# Substitutions in a minibinder against a mycobacterial SnoaL-like protein

The starting design is a helical minibinder of 82 residues that lays its first two helices against a SnoaL-like domain-containing protein from Mycobacteriaceae.

Target: MTATESQTAQSRSIVEQFYDAGLRGDIETMMGFLSDDVVIYEPAFLAYGGKYRGKQGLQAIYEKVLQVTDVMQLKVHYFVVDGDRALAIAGFPVNGTEDYTLFAEESRLVDGKIVEIRLYYYEPQSLLRVPATEAGV

Starting binder: MKKHELSQKRAIAIVKNIPDSMSDDEKQFALRLFLLKVRNLFNNYNLEEEDKKEILEVVEKARKKFPDAFEKAFKRYLELVQ

Structure prediction before any mutation:
Amino acid sequence: MTATESQTAQSRSIVEQFYDAGLRGDIETMMGFLSDDVVIYEPAFLAYGGKYRGKQGLQAIYEKVLQVTDVMQLKVHYFVVDGDRALAIAGFPVNGTEDYTLFAEESRLVDGKIVEIRLYYYEPQSLLRVPATEAGV
Amino acid sequence: MKKHELSQKRAIAIVKNIPDSMSDDEKQFALRLFLLKVRNLFNNYNLEEEDKKEILEVVEKARKKFPDAFEKAFKRYLELVQ
Repeated sequence: MTATESQTAQSRSIVEQFYDAGLRGDIETMMGFLSDDVVIYEPAFLAYGGKYRGKQGLQAIYEKVLQVTDVMQLKVHYFVVDGDRALAIAGFPVNGTEDYTLFAEESRLVDGKIVEIRLYYYEPQSLLRVPATEAGV
Repeated sequence: MKKHELSQKRAIAIVKNIPDSMSDDEKQFALRLFLLKVRNLFNNYNLEEEDKKEILEVVEKARKKFPDAFEKAFKRYLELVQ
């Protein structure tokens, strides 16, 4: 197994555990896969768009997204992993609609921790209807 | 199958998976997430009385088990949804 293949396998294992913990509601285990210095990018066109830092940043995103969607209905369809980067192809329903928010969530990993997360939404139209009270940065 | 069943199960699991050793900040986050999820369930689904009872029982259990963290989480939760 090459160094890149070993890194890919490690990255895949970490993100699989991260999402599994989140889906199980094991918040402590889930947060443990994040670097304290993690940076999260949500597209600027969303009401909660911007750059979020730290574990508090992830908390803020969840708190905002739950007002529009049922993120606890999250389904992870598959992963694409190469070296220190992983894409989770996932989605969840939008509250009160038949719409499904499909997205790629990209993670970058360093020393067994997620240090960067970036969201890519396929059709974000339902999310654009969220009333903005605060956007975390 | 009920539309809300997965969300209800996962919300309840959040409280079940809070160990006593968890940091105060993470306990508060888990409880805020749980409260937001409960709000989502009540606002967005037509819950049966059995489901409402189960959810509210878990809210009361969380409040009794983690009284200080729950009080802080609930105060912040009210700020988020107001």

The structures are computed, and the effect of each sequence change is inferred from a prediction, with nothing measured.

Binder helix 1 runs along the target's Leu23–Asp26 and Asp70–Leu74 segments, where the binder's Arg10 hydrogen-bonds to the backbone. Helix 2 presents Phe29, Ala30, Leu33 and Leu36 to a surface formed by the target's Ile27, Gln59, Tyr62, Glu63 and Leu66, and its far end reaches the target's Asn95. Each variant is built on, and compared with, the best design so far, which I call the baseline.

## P19K

Binder Pro19, in the loop after helix 1, only grazes the target's Glu28. The P19K variant's predicted engagement with the target intensifies, and it becomes the baseline. Lys19 forms a salt bridge with Glu28, and binder Asp25 gains a hydrogen bond to target Gln59, although binder Met22 and Asn40 each lose a contact. The salt bridge is not necessarily the cause, since removing the proline may itself let the loop settle differently.

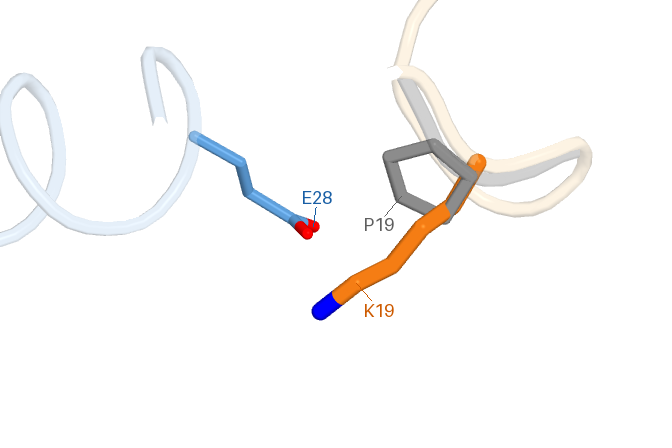
P19K beside target Glu28, with the old side chain in gray, the new one in orange and target residues in blue. In every panel, a dashed line is a polar contact in that particular model; only those that persist from model to model count as bonds in the text.

## M22K

In the same binder loop, Met22 rests against the target's Glu28. In the M22K variant, the modelled hold on the target is much weaker, so methionine stays. Lys22 still lies on Glu28 but forms no salt bridge, and binder Leu6, Arg10 and Asn17 all lose contacts. Perhaps the loop needs a less polar side chain here to keep helix 1 seated.

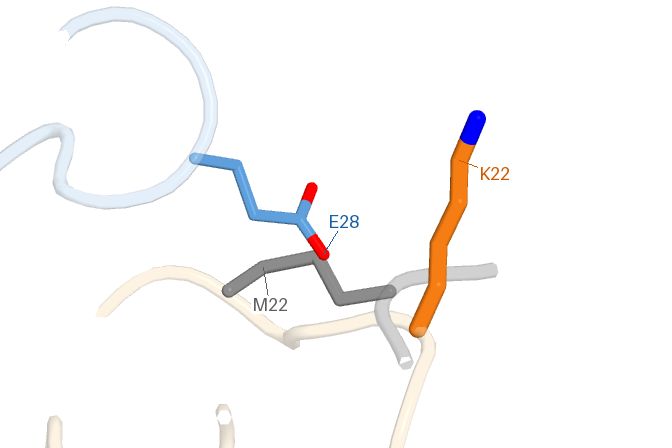
M22K with target Glu28.

## L36R

Leu36, on binder helix 2, packs against the target's Glu63 and Leu66. It would seem that L36R leaves predicted affinity far lower, and it is dropped. Arg36 merely brushes target Leu66 and Gln67, and binder Arg32 loses its hydrogen bond to target Gln59. The arginine apparently gives up a close nonpolar fit without finding a charged partner, even with Glu63 nearby.

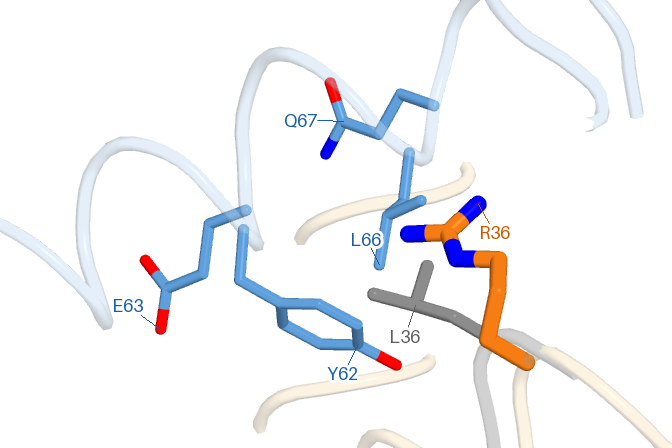
L36R with target Tyr62, Glu63, Leu66 and Gln67.

## A13S/L36F/L80P

Binder Ala13, on helix 1, skims the target's Arg24 and Gly25. Leu36 sits on target Glu63 and Leu66, and Leu80, on helix 4, also meets Glu63. According to the structural model, the trio decreases binding, and the baseline stands. Ser13 hydrogen-bonds to the Arg24 backbone, but Phe36 lacks the Leu66 contact and Pro80 has no lasting partner. Poorer packing at position 36 or a proline-distorted helix could be responsible; this variant cannot separate them.

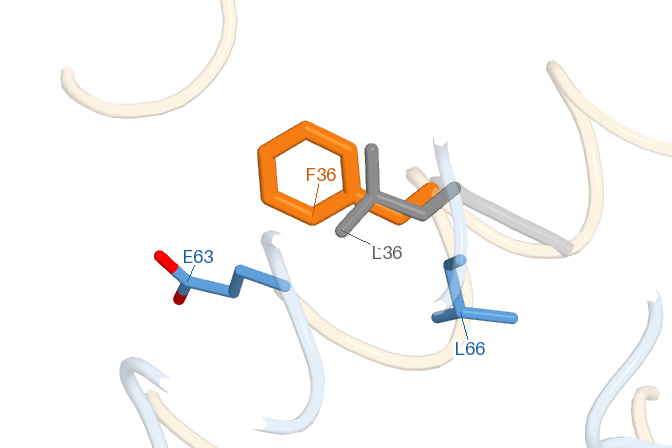
L36F with target Glu63 and Leu66.

## A11L/K37L/L80I

Binder Ala11, on helix 1, has no consistent target contact, while Lys37, on helix 2, lies on target Met72 and Leu80 on target Glu63. This variant's predicted engagement remains about steady, and none of the three is kept. Leu11 just reaches Met72, Leu37 covers Leu66 and Met72, and Ile80 keeps Glu63. The extra nonpolar contact seems to bring no net benefit, though opposing effects could be cancelling.

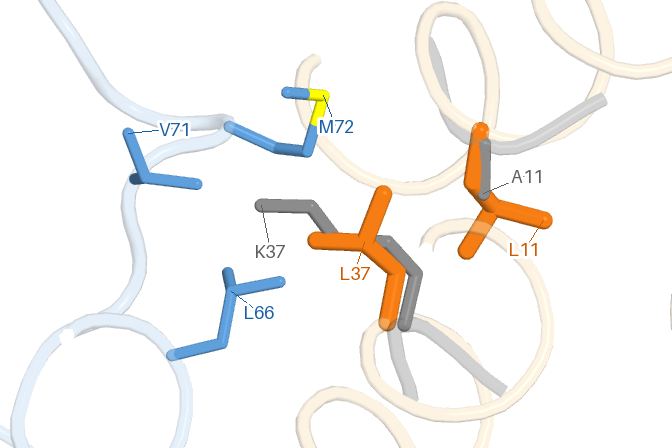
K37L and A11L with target Leu66, Val71 and Met72.

## I14H

Ile14, on binder helix 1, sits against the target's Gly25 and Met72. In the I14H variant, the computed hold is essentially unchanged, so isoleucine remains. His14 keeps Gly25 and trades Met72 for Ile27. Binder Ser7 and Asn40 pick up Met72 as Arg10 stops packing on it, which suggests that contacts are mostly being redistributed.

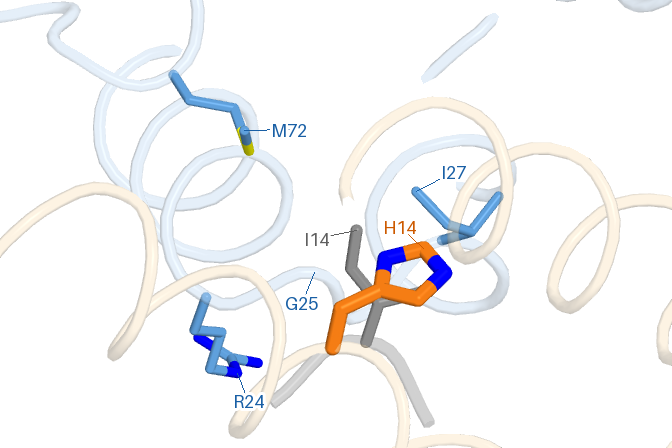
I14H with target Arg24, Gly25, Ile27 and Met72.

## E26L/N44Y/V81T

Binder Glu26, early in helix 2, presses against the target's Glu28, putting two negative charges together. Asn44, at the other end of that helix, touches target Asn95, and Val81, on helix 4, has no regular partner. It would seem that E26L/N44Y/V81T leaves predicted affinity higher, and all three enter the baseline.

Leu26 packs on target Glu28 and Met31, Tyr44 spreads over Asn95 and Gly96, and Thr81 lightly touches Gln67. Replacing charge repulsion with nonpolar packing is an attractive explanation, but the tyrosine's broader contact could also contribute, and no single substitution can be credited.

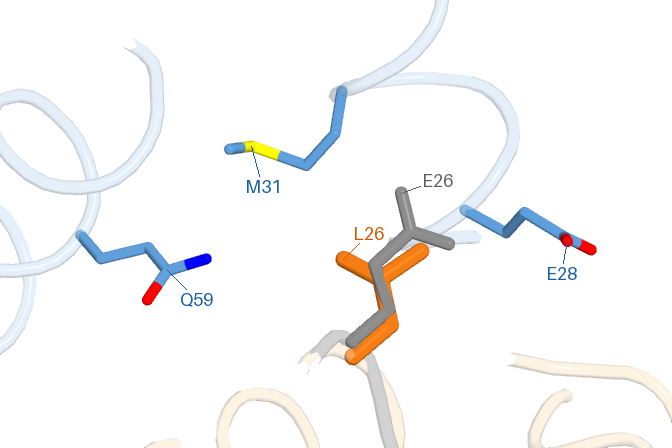
E26L with target Glu28, Met31 and Gln59.

## L26N

The binder's new Leu26 lies across target Glu28 and Met31. According to the structural model, L26N sharply decreases binding, so leucine is retained. Asn26 keeps only Met31 and the binder shifts, losing the hydrogen bonds from its Lys3 and Ser7 to target Gln73 and Asp70. Being uncharged is apparently not enough here; leucine's nonpolar shape may help set the whole pose.

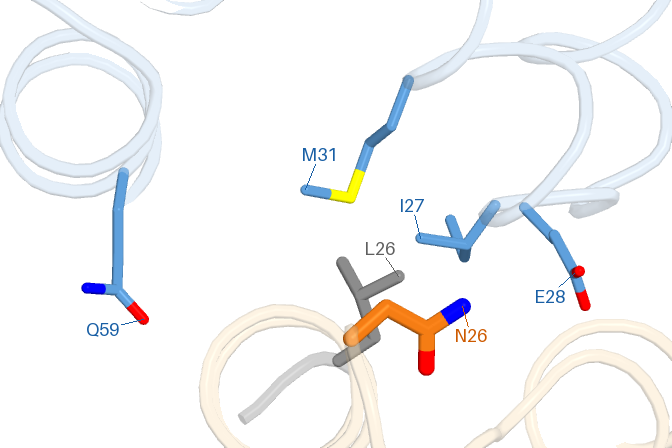
L26N with target Ile27, Glu28, Met31 and Gln59.

## I14M

In the current baseline, binder Ile14 packs on the target's Gly25. The I14M variant's predicted engagement fades, and it is set aside. Met14 reaches target Ile27 and Met72 as well as Gly25, while binder Ala30 loses Ile27. The longer side chain may crowd its neighbor, but the contacts do not clearly explain the decline.

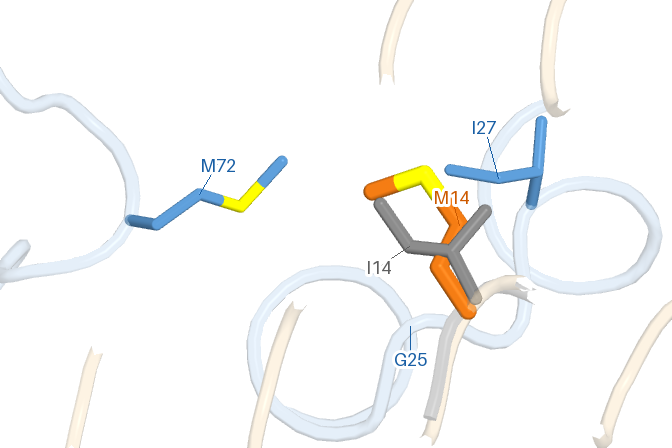
I14M with target Gly25, Ile27 and Met72.

## F29K

Phe29, on binder helix 2, nestles against the target's Ile27, Gln59 and Tyr62. In the F29K variant, the modelled hold is weaker, and phenylalanine stays. Lys29 hydrogen-bonds to target Gln56 and, through its backbone, to Gln59, but leaves Ile27 and Tyr62. Binder Leu26 and Leu33 also lose target Met31 and Leu66, respectively. The new polar contacts probably cannot repay the loss of the ring from this nonpolar cluster.

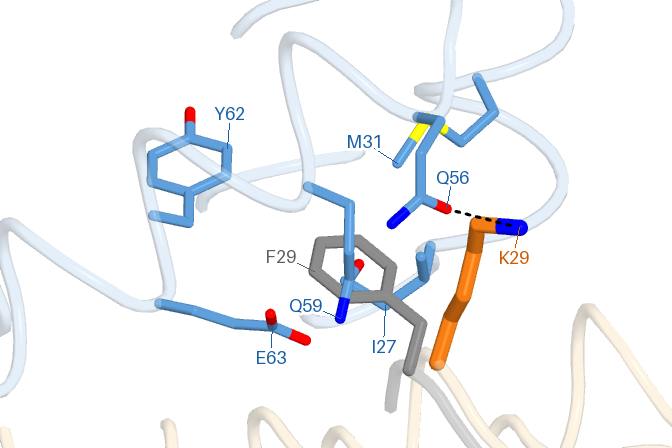
F29K with target Ile27, Met31, Gln56, Gln59, Tyr62 and Glu63.

## K3R

Near the binder's N-terminus, Lys3 makes a backbone hydrogen bond to target Gln73 and a salt bridge with Glu98. It would seem that K3R leaves predicted affinity about where it was, and the baseline is unchanged. Arg3 reproduces both interactions, so either positive side chain appears to serve.

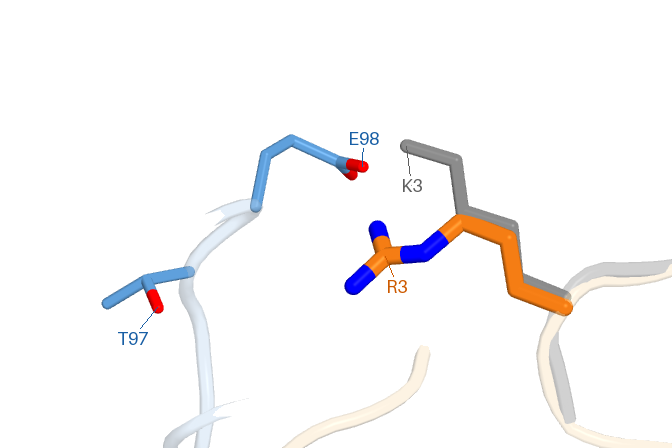
K3R with target Thr97 and Glu98.

## K37Q

Binder Lys37 lies along the target's Leu66 and Met72, with no salt bridge for its charge. According to the structural model, K37Q increases binding, and it joins the baseline. Gln37 keeps Met72 and hydrogen-bonds to target Asp70. On helix 1, Arg10 gains a bond to the target's Leu23 backbone and Ile14 reaches Ile27. A neutral amide may suit this boundary between nonpolar and polar surface, supplying a hydrogen bond that the leucine tried earlier could not.

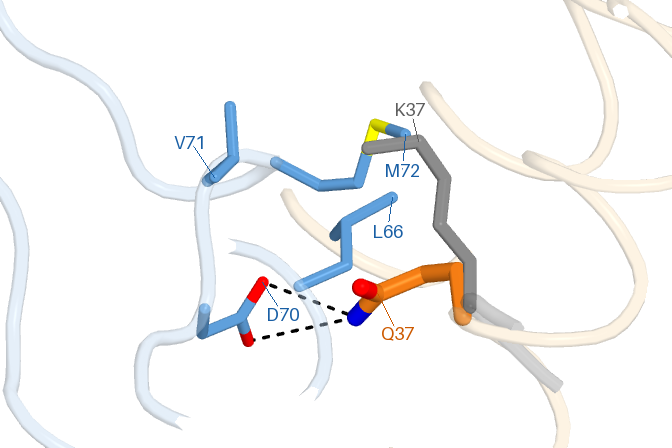
K37Q with target Leu66, Asp70, Val71 and Met72.

## K19E

By this stage, binder Lys19 has only a glancing contact with target Glu28. The K19E variant's predicted engagement stays roughly steady, so lysine is kept. Glu19 makes no persistent contact with the target. Since reversing the charge costs so little here, the earlier gain may have owed more to losing proline than to the salt bridge.

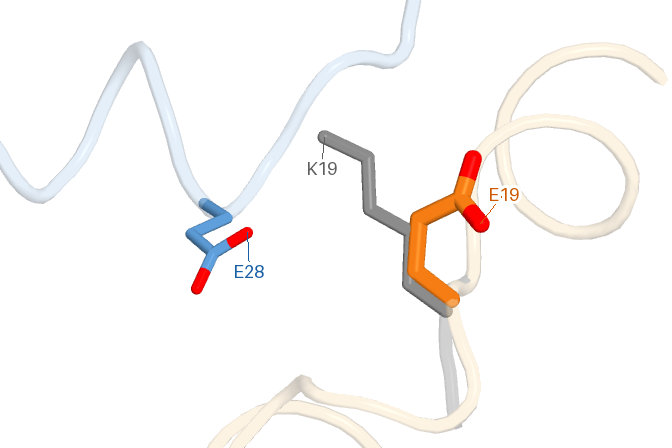
K19E with target Glu28.

## L33F

Leu33, in the middle of binder helix 2, contacts the target's Ile27, Tyr62 and Leu66. In the L33F variant, the computed hold is much the same, and leucine remains. Phe33 keeps all three partners and adds Met72, while binder Ile14 loses Ile27. The site seems to have room for a ring without rewarding the added bulk.

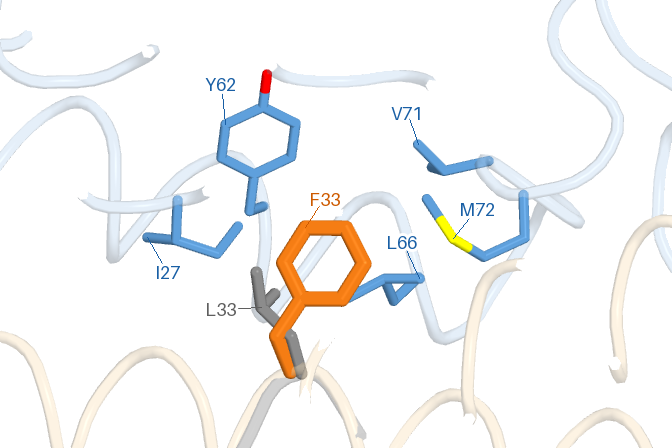
L33F with target Ile27, Tyr62, Leu66, Val71 and Met72.

## N17K

Binder Asn17, at the end of helix 1, hydrogen-bonds to the target's Arg24 backbone and rests on Gly25 and Asp26. It would seem that N17K leaves predicted affinity near its previous level, and it is not adopted. Lys17 preserves the packing but loses the bond and brings a positive charge close to Arg24. This edge of the interface appears forgiving.

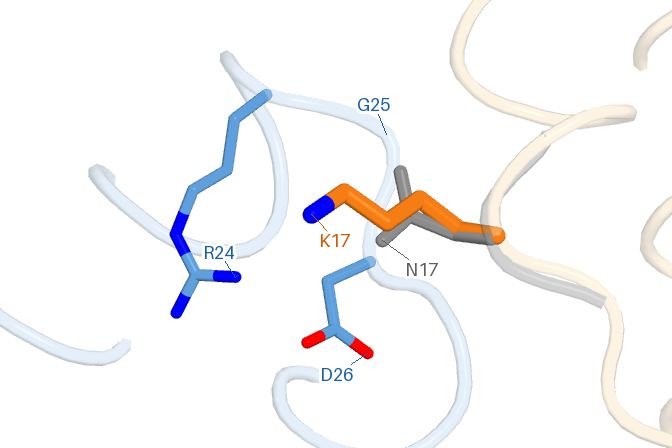
N17K with target Arg24, Gly25 and Asp26.

## D25F

Asp25, near the start of binder helix 2, hydrogen-bonds to the target's Gln59. According to the structural model, D25F leaves binding largely unaffected, so aspartate stays. Phe25 lies against target Lys55, Gln56 and Gln59, and binder Phe29 gains Met31. Either the packing offsets the lost bond or neither matters much.

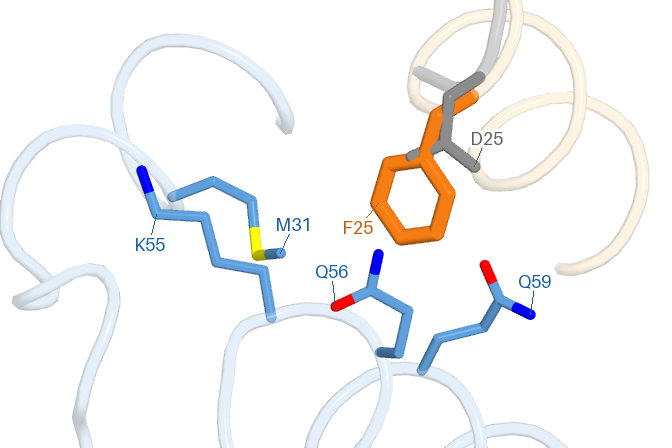
D25F with target Met31, Lys55, Gln56 and Gln59.

## M22Y/D25N/N40T

Binder Met22 touches target Glu28 and Asp25 bonds to Gln59, while Asn40, on helix 2, hydrogen-bonds to the target's Leu66 backbone and Asn95. This variant's predicted engagement remains about level, and the baseline stands. Tyr22 and Asn25 preserve their predecessors' contacts, and Thr40 keeps the backbone bond while exchanging Asn95 for packing on Asp70. That continuity may explain why the set is tolerated, although binder Leu26, Ala30 and Arg32 each lose a contact.

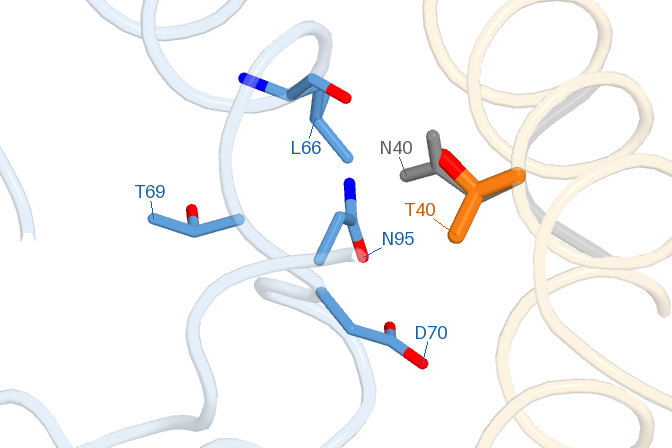
N40T with target Leu66, Thr69, Asp70 and Asn95.

## L26Y

Binder Leu26 still packs against the target's Glu28 and Met31. In the L26Y variant, the modelled hold is far weaker, and it is discarded. Tyr26 keeps both partners and adds Ile27, yet at the distant end of the interface binder Lys3 and Ser7 lose their bonds to target Gln73 and Asp70. Asparagine here broke the same bonds, suggesting that both size and polarity at position 26 affect how the binder sits.

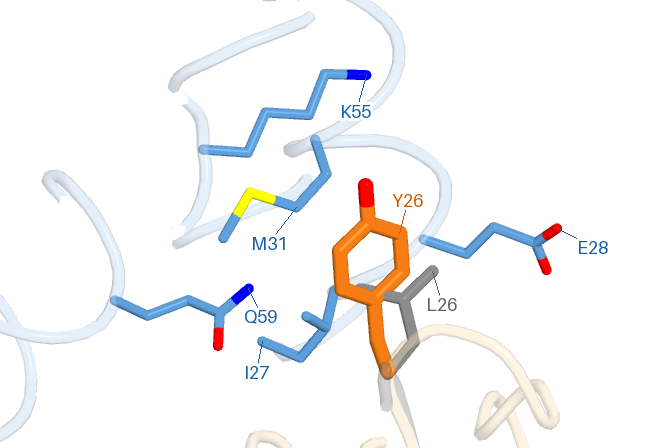
L26Y with target Ile27, Glu28, Met31, Lys55 and Gln59.

## D25R

The baseline's Asp25 retains its hydrogen bond to target Gln59. It would seem that D25R leaves predicted affinity roughly where it was, and it is not carried forward. Arg25 leans on target Gln56, and binder Arg32 also loses its bond to Gln59. With aromatic, amide and oppositely charged side chains all tolerated, position 25 probably contributes little.

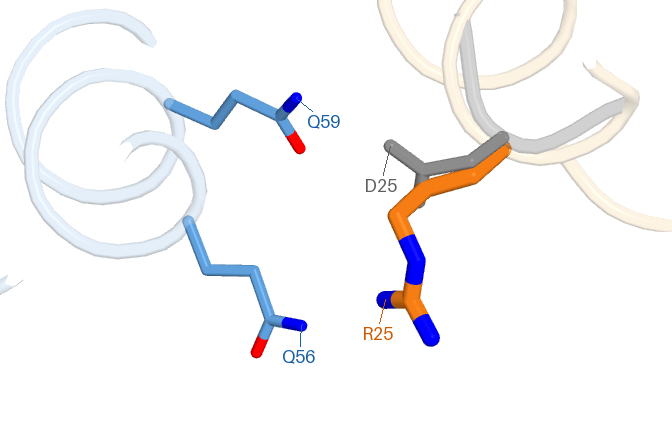
D25R with target Gln56 and Gln59.

## The resulting design

The best design carries P19K/E26L/K37Q/N44Y/V81T. It is predicted to bind far better than the starting design, and its interface is modelled with confidence.

Final binder: MKKHELSQKRAIAIVKNIKDSMSDDLKQFALRLFLLQVRNLFNYYNLEEEDKKEILEVVEKARKKFPDAFEKAFKRYLELTQ

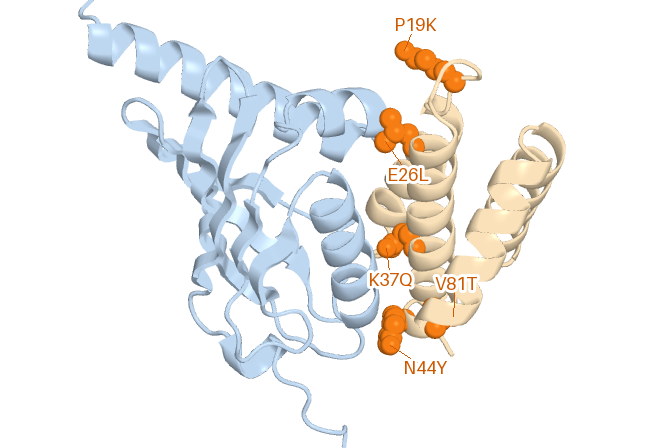
The final complex, with the target in pale blue, the binder in pale orange and side chains that differ from the start as orange spheres.

## What this target wants from a binder

The predictions favor a well-fitted nonpolar face on binder helix 2. That means leucine at 26 against target Glu28 and Met31, phenylalanine at 29 against Ile27 and Tyr62, leucine or phenylalanine at 33, and leucine at 36 against Glu63 and Leu66. Methionine suits loop position 22, and isoleucine or histidine suits position 14.

Around that face, they favor polar side chains with partners, most clearly glutamine at 37 bonding to target Asp70. Binder Ser7, Arg10, Arg32 and Tyr45 also make hydrogen bonds in the final model, but were never varied. Tyr44 and Thr81 are supported only as part of a group. Positions 3, 17 and 25 appear permissive, and position 19 accepts either charge, with lysine favored over the original proline.

The predictions argue against lysine at 22 or 29, arginine at 36, asparagine or tyrosine at 26, and methionine at 14. Touching more target residues is not enough: the favored side chains seem to be those that fit locally while leaving both helices seated.